The target is a type II toxin-antitoxin system RelE/ParE family toxin from Alphaproteobacteria.

Target sequence: MTTPLKILNAVFYVTKTDKRPVREWLMDLSREDRRTIGEDIATLEFSWPVGKPRCSPIAGVTGLYEVRSNISSGRIARVLFVLIGSQMVLLHGFVKKTQKTPSKELDLAKSRMKEVKRHET

Starting minibinder sequence: MKLSPEEQLLQFILEDPELKKAFNSTFLMFLPEFENVDESSPEFIAAQREFFRRFARRYLEVYYQ

The predicted pose of the binder on its target:
């Protein structure tokens, strides 16, 4: 049995006022749903790269990815993230049944991605 | 009693301090109510094992199916 290696390290995006919007969003979800999302994120951390249907790059947005989790009541939780080196920076989380990520959610994640990349040299 | 491959991987993770630390980091990100719970308590151990077991199952499906 091959020993698992942590390839990526998930971290929360942090605002200028020291808030973690994805963490806050997670705390509005049930413990069971948080556990499911966490297990999917852990899978990415130890198994990257991971493809569809679990994880896919966002078309037209270089560096932005989406991970999808099947949570309770037939809902799909979606977490948008950017890779900065080995860090998986979790930018934005939302719940939608649609296959296409709404433009409003994408715009928020893009804004946060630009902010995160601006502090990288 | 012989452990399943899933349980063998879980045991290996829990017995390796570096690997356990790596998994606990993500576990606590998503279940922060356990941040101040004694790691030796039954509550912590049960939650930790459930989180790791589901990961172990998924990991084996990806790499050893």
């Amino acid at each position: 049995m091959t020993t698992p290696l942590k390839i990526l390290n998930a971290v929360f995006y942090v605002t200028k006022t020291d808030k973690r919007p994805v963490r806050e969003w997670l705390m509005d979800l049930s413990r069971e749903d948080r556990r499911t999302i966490g297990e999917d994120i852990a899978t990415l951390e130890f198994s990257w790269p991971v493809g569809k249907p679990r994880c896919s790059p966002i078309a037209g947005v270089t560096g932005l990815y989406e991970v999808r989790s099947n949570i309770s009541s037939g809902r799909i939780a979606r977490v948008l993230f950017v890779l900065i080196g080995s860090q998986m920076v979790l930018l934005h989380g939302f719940v939608k049944k649609t296959q296409k990520t709404p433009s409003k959610e994408l715009d928020l994640a893009k804004s946060r991605m630009k902010e995160v990349k601006r502090h990288e040299t | 009693m012989k452990l399943s491959p899933e349980e063998q991987l879980l045991q290996f993770i829990l017995e390796d301090p570096e690997l356990k630390k790596a998994f606990n980091s993500t576990f606590l990100m998503f279940l922060p109510e356990f941040e101040n719970v004694d790691e030796s308590s039954p509550e912590f151990i049960a939650a930790q094992r459930e989180f790791f077991r589901r990961f172990a199952r998924r990991y084996l499906e990806v790499y050893y199916q």

All structures and binding effects described here were predicted by computation, and none was measured.

The first step, R54G in the binder's third helix, greatly improved predicted binding. The arginine had formed a salt bridge with target E39, but it also sat close to the positive charge of target R35. Glycine only grazed E39, while elsewhere binder T26, M29 and F34 gained contacts with target K6, L90 and R31, respectively. Relief of repulsion or crowding probably outweighed the lost salt bridge. This variant became the parent sequence.

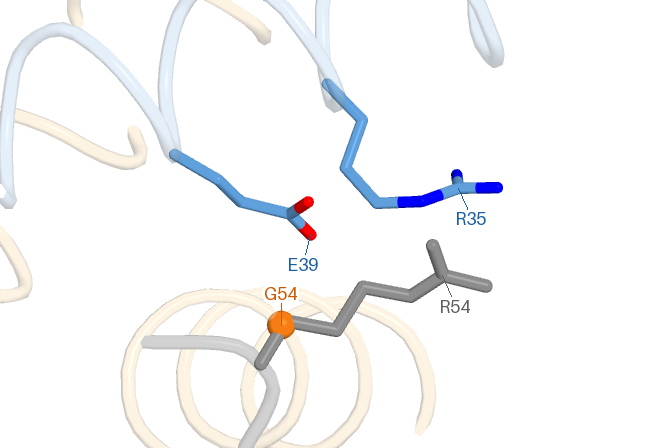
Binder R54G beside target R35 and E39, with the old side chain in gray, the new one in orange and target residues in blue. Here and below, any dashes link polar atoms that lie close in one sampled model; the text counts only contacts that most of the models share.

With F23R and E50K made together, computed binding went down. Binder R23 still lay against target F46 and added a salt bridge to target E45. At binder position 50, a salt bridge to target R35 gave way to one with target E32, leaving the lysine near R35's like charge. That repulsion may have hurt, as may a charge beside F46, but the two effects could not be separated.

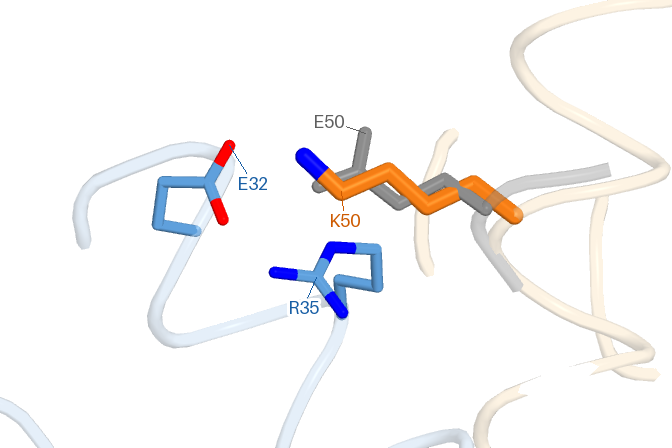
Binder E50K with target E32 and R35.

R58K left predicted binding essentially unchanged, so the parent sequence kept its arginine. Either side chain reached from helix 3 to form salt bridges with target E39 and D40, and lysine also hydrogen-bonded to the backbone of target T36. This acidic patch seemed to accept either positive residue.

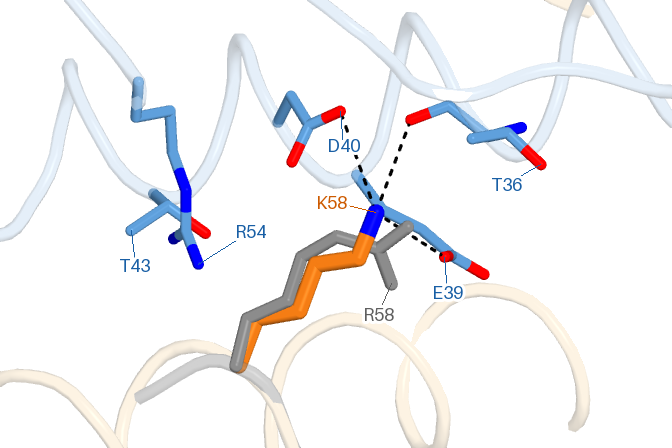
Binder R58K among target T36, E39, D40, T43 and R54.

The next step paired L31Y with the reversion G54R and was predicted to impair binding. In the binder's loop, L31 had touched target R31 and R35, whereas tyrosine touched only R35. The restored arginine made salt bridges to target E32 and E39 and a hydrogen bond to target T36. These extra polar contacts did not rescue the pair, consistent with the earlier preference for glycine, although either replacement could have contributed to the loss.

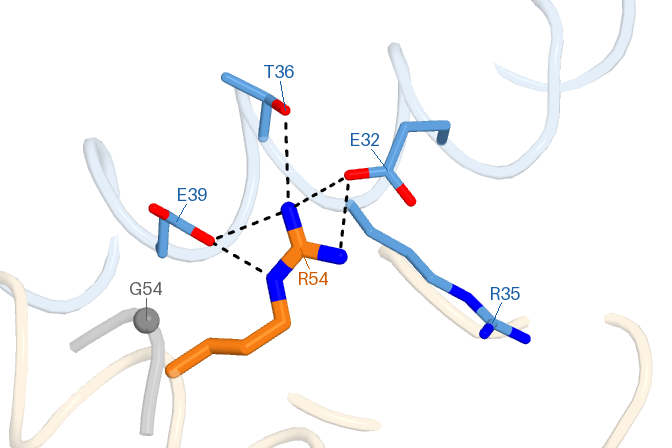
Binder G54R near target E32, R35, T36 and E39.

F30L, in helix 2, was predicted to destabilize the complex severely. The phenylalanine had nestled against target L26, I37, G38 and I41. Leucine kept the backbone hydrogen bond to target R34 and still met L26 and G38, but it lost both isoleucines. Being hydrophobic was apparently not enough, and this pocket seemed to need the reach of the ring.

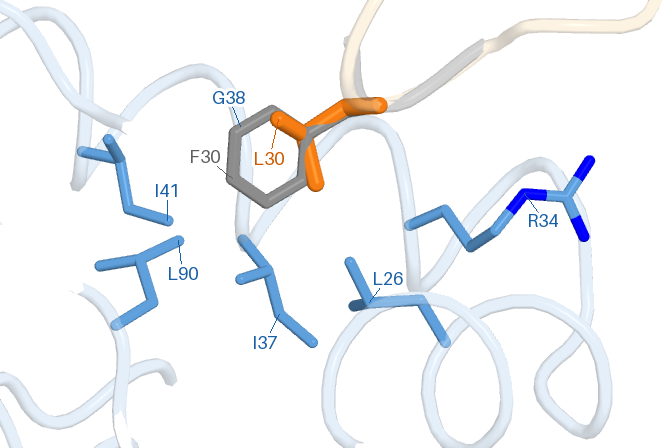
Binder F30L with target L26, R34, I37, G38, I41 and L90.

Computed binding went up with F12L, in helix 1, and the replacement was carried forward. Phenylalanine had made no consistent contact with the target, whereas leucine rested against target T3. Binder Y59 also gained a contact with target S47. The smaller side chain may have let the helix settle more comfortably beside the target's N-terminal segment.

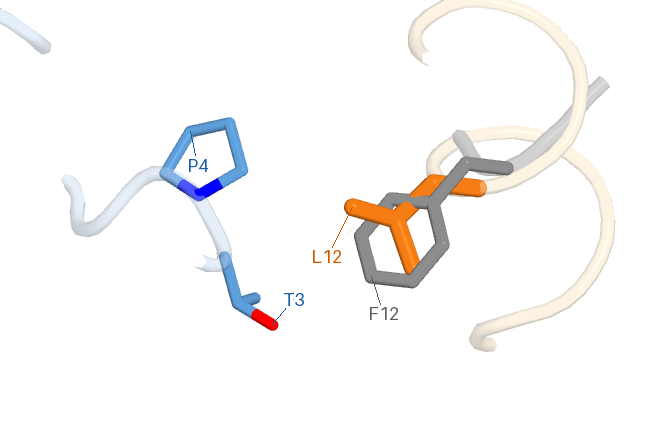
Binder F12L next to target T3 and P4.

Y59V reduced predicted binding. From helix 3, the tyrosine had spanned target P4, F46 and S47, while valine merely brushed target T43 and S47. Helix 1 was affected too, as binder L9 lost target M1 and P4, and binder L12 lost target T3. This suggested that the large ring helped hold the target's N-terminus against the binder.

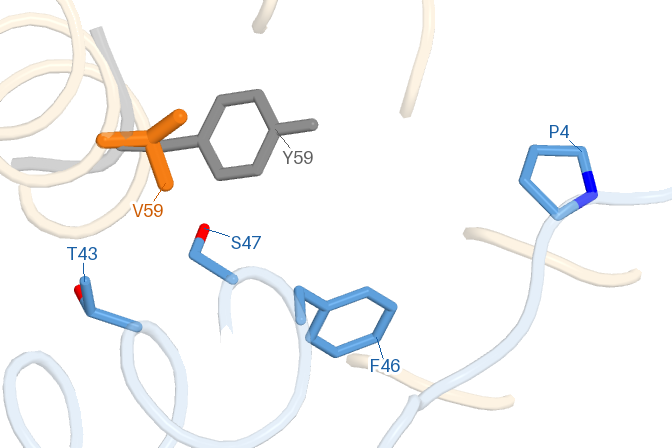
Binder Y59V with target P4, T43, F46 and S47.

Tried on its own, L31Y was predicted to impair binding. This time tyrosine contacted both target R31 and R35, as leucine had. Binder E35 gained a salt bridge to target R23, but binder M29, E33 and F51 lost their packing against target L90, R31 and A42, respectively. The local contacts did not explain the result, though a bulkier loop residue may have shifted its neighbors.

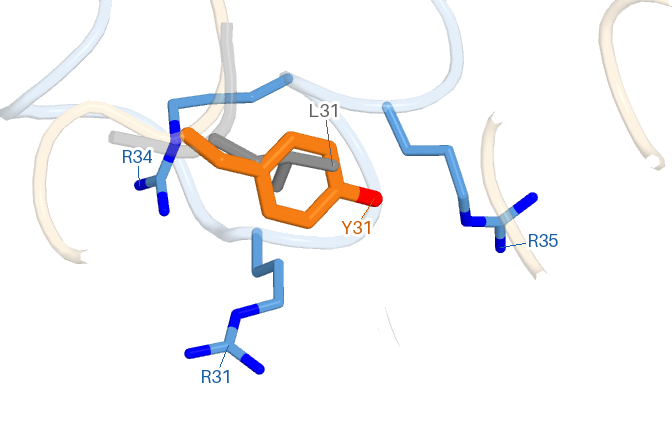
Binder L31Y beside target R31, R34 and R35.

T26W sent computed binding sharply down. The threonine in helix 2 had fitted against target A42 and E45 and hydrogen-bonded to E45. Tryptophan touched the same residues but bonded to the backbone of target G38 instead. Along the helix, binder A22 lost its backbone hydrogen bond to target K6, M29 lost target L90, and F30 lost target I37. The indole was probably too large for such a close approach between the chains.

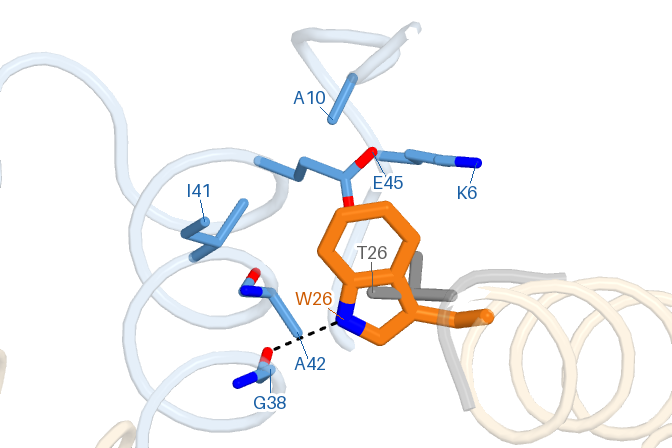
Binder T26W among target K6, A10, G38, I41, A42 and E45.

Combining S25E with Y63F made no appreciable difference to predicted binding, and neither was kept. Serine had only skimmed target K6, and glutamate formed a salt bridge with it. Phenylalanine leaned on target S47 just as tyrosine had. Salt bridges at a protein surface often yield little because water competes for both charges, although opposing effects of the two replacements could not be excluded.

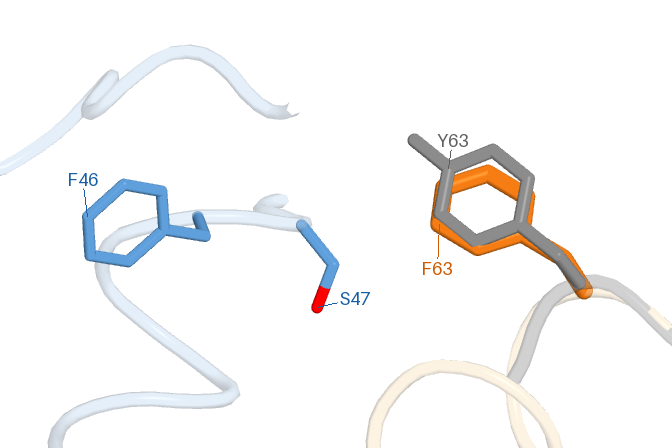
Binder Y63F with target F46 and S47.

L9Y together with Y63N was predicted to stabilize the complex, and both entered the parent sequence. Binder Y9 retained leucine's contacts with target M1 and P4, while N63 turned a packing contact with target S47 into a hydrogen bond. Binder Q8 gained target M1 and V62 gained target V50, although Y59 lost target S47. A short amide is a natural partner for a serine, but this step alone could not assign the credit.

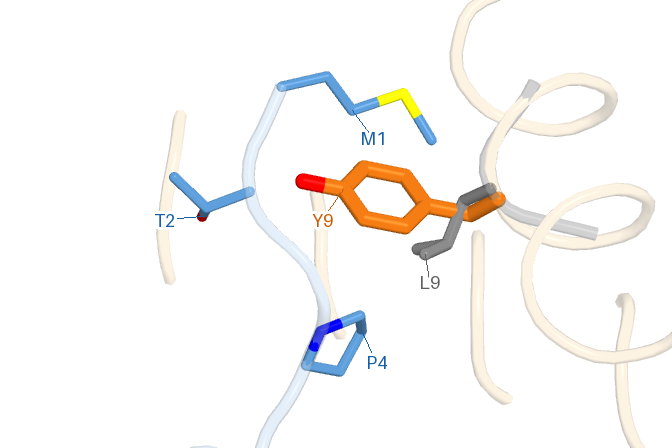
Binder L9Y near target M1, T2 and P4.

F23V improved predicted binding and was also carried forward. Both side chains contacted target F46 from helix 2. With valine, binder A22 gained packing against target K6, while binder M29 lost target L90. A compact hydrophobic residue seemed sufficient beside F46, and it may have allowed this part of the helix to sit closer.

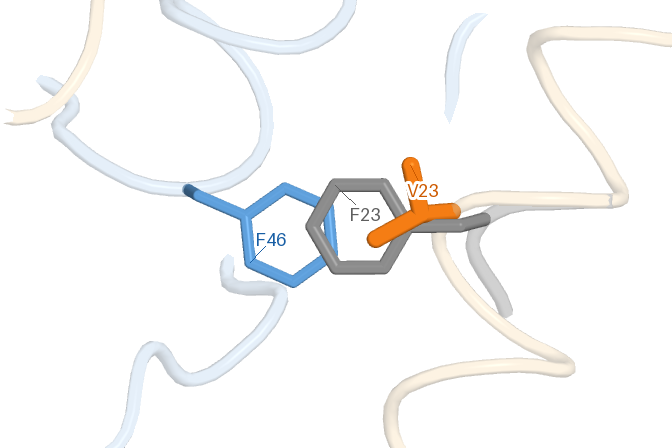
Binder F23V beside target F46.

After L12H, predicted binding was about the same, and leucine stayed. In this parent sequence L12 lay against target M1, whereas histidine hardly reached target P4. Binder Q8 and Y9 lost target M1, and Y9 lost a hydrogen bond to the backbone of target T2. New hydrogen bonds from binder S25 and T26 to target K6 may have compensated, or the contacts at the very tip of the target may have been worth little.

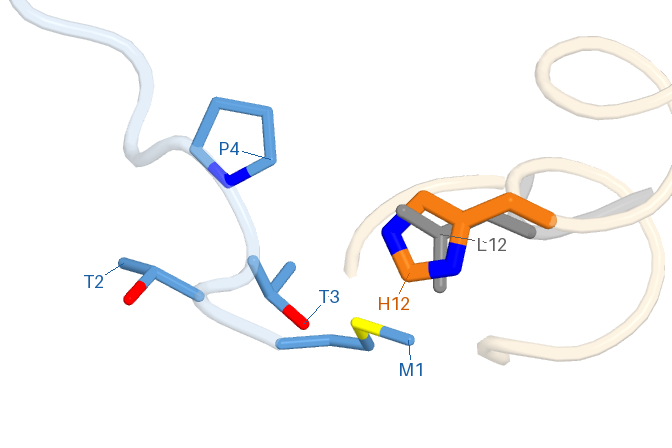
Binder L12H with target M1, T2, T3 and P4.

L31W greatly reduced predicted binding. Tryptophan kept leucine's contacts with target R31 and R35 and added target R34, while binder F34 lost target R31. Aromatic rings often stack well on arginines, and the contacts alone did not account for so large a drop. Together with the tyrosine result, it suggested a penalty that grew with bulk at this loop position.

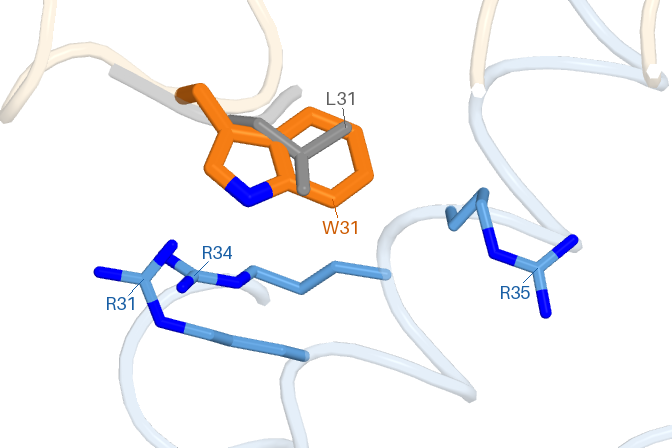
Binder L31W among target R31, R34 and R35.

The reversion Y9L left computed binding roughly level, so the parent sequence retained tyrosine. Leucine still covered target M1 and P4, although the hydrogen bond to the target T2 backbone disappeared, as did binder Q8's contact with M1. Since tyrosine was dispensable here, Y63N was the likelier source of the gain when the two arrived together.

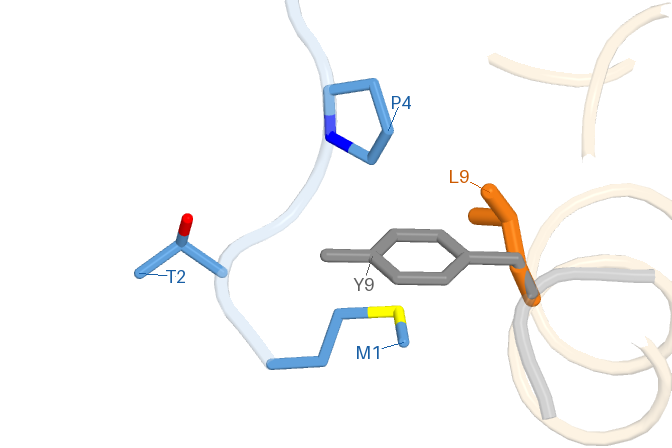
Binder Y9L next to target M1, T2 and P4.

A step combining D16S and T26H was predicted to destabilize the complex. Binder position 16, in a loop, made only glancing contact with target T3 in either form. Histidine preserved threonine's contacts with target A42 and E45, including the hydrogen bond. However, binder A22 lost its hold on target K6, and binder F30 lost target I37. The resemblance to T26W pointed to crowding at position 26, though D16S was never tested alone.

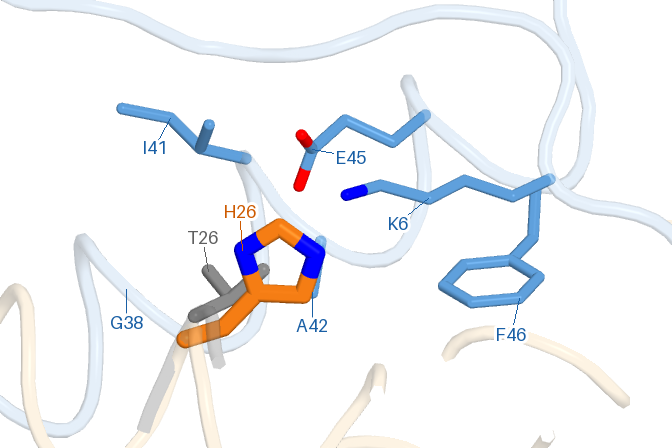
Binder T26H with target K6, G38, I41, A42, E45 and F46.

Computed binding fell steeply with F51L. The phenylalanine in helix 3 had lain across target G38, E39 and A42, and leucine gave up all of these for target R35. Glycine and alanine leave a shallow hollow on a helix surface, which a broad ring probably filled much better. A new hydrogen bond from binder S25 to target K6 did not make up the difference.

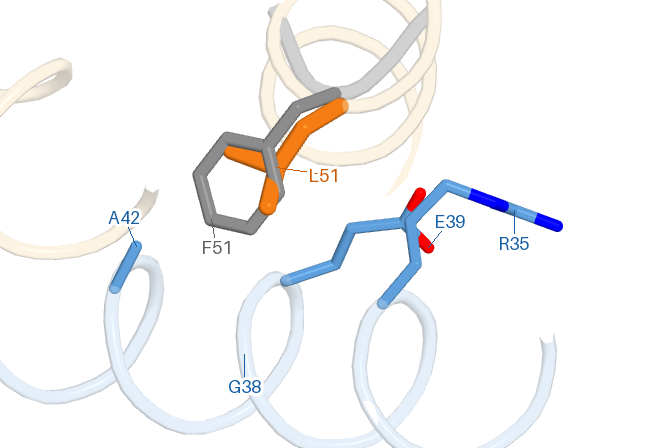
Binder F51L near target R35, G38, E39 and A42.

The best design overall carried L9Y, F12L, F23V, R54G and Y63N. Its predicted binding was greatly improved over the start, and its interface was modelled with confidence.

Final sequence: MKLSPEEQYLQLILEDPELKKAVNSTFLMFLPEFENVDESSPEFIAAQREFFRGFARRYLEVNYQ

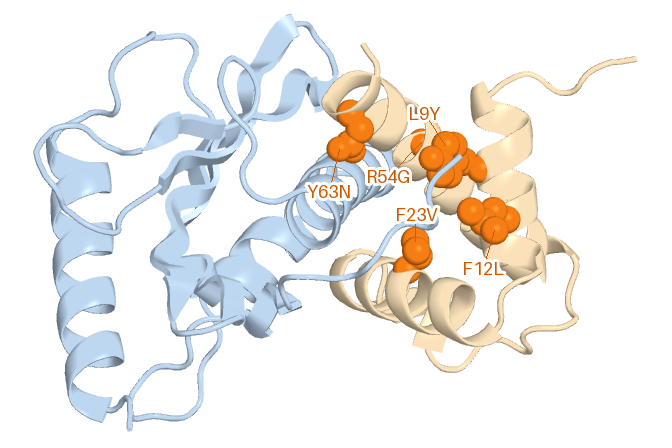
The whole final complex, with the target in pale blue, the binder in pale orange and the side chains that differ from the start as orange spheres.

For this target, the predictions favored an interface carried by aromatic side chains: binder F30 against target L26, I37, G38 and I41, binder F51 over target G38, E39 and A42, and binder Y59 against target P4 and F46. Smaller aliphatic residues reduced predicted binding at each, most severely at 30 and 51. Binder M29 and F55 also made hydrophobic contacts, and binder E33 paired with target R31 and R34, but these positions were not varied.

Around those rings, the predictions favored compact binder residues: valine at 23, threonine at 26, leucine at 31, glycine over arginine at 54, and probably asparagine at 63 for its hydrogen bond to target S47. Binder position 58 accepted arginine or lysine opposite target E39 and D40, position 9 accepted leucine or tyrosine, and position 12 did better with leucine than phenylalanine while tolerating histidine. The changes to avoid were shrinking the central aromatics, adding bulk at 26 or 31, and probably placing positive charge near target R35, even where it offered a new salt bridge.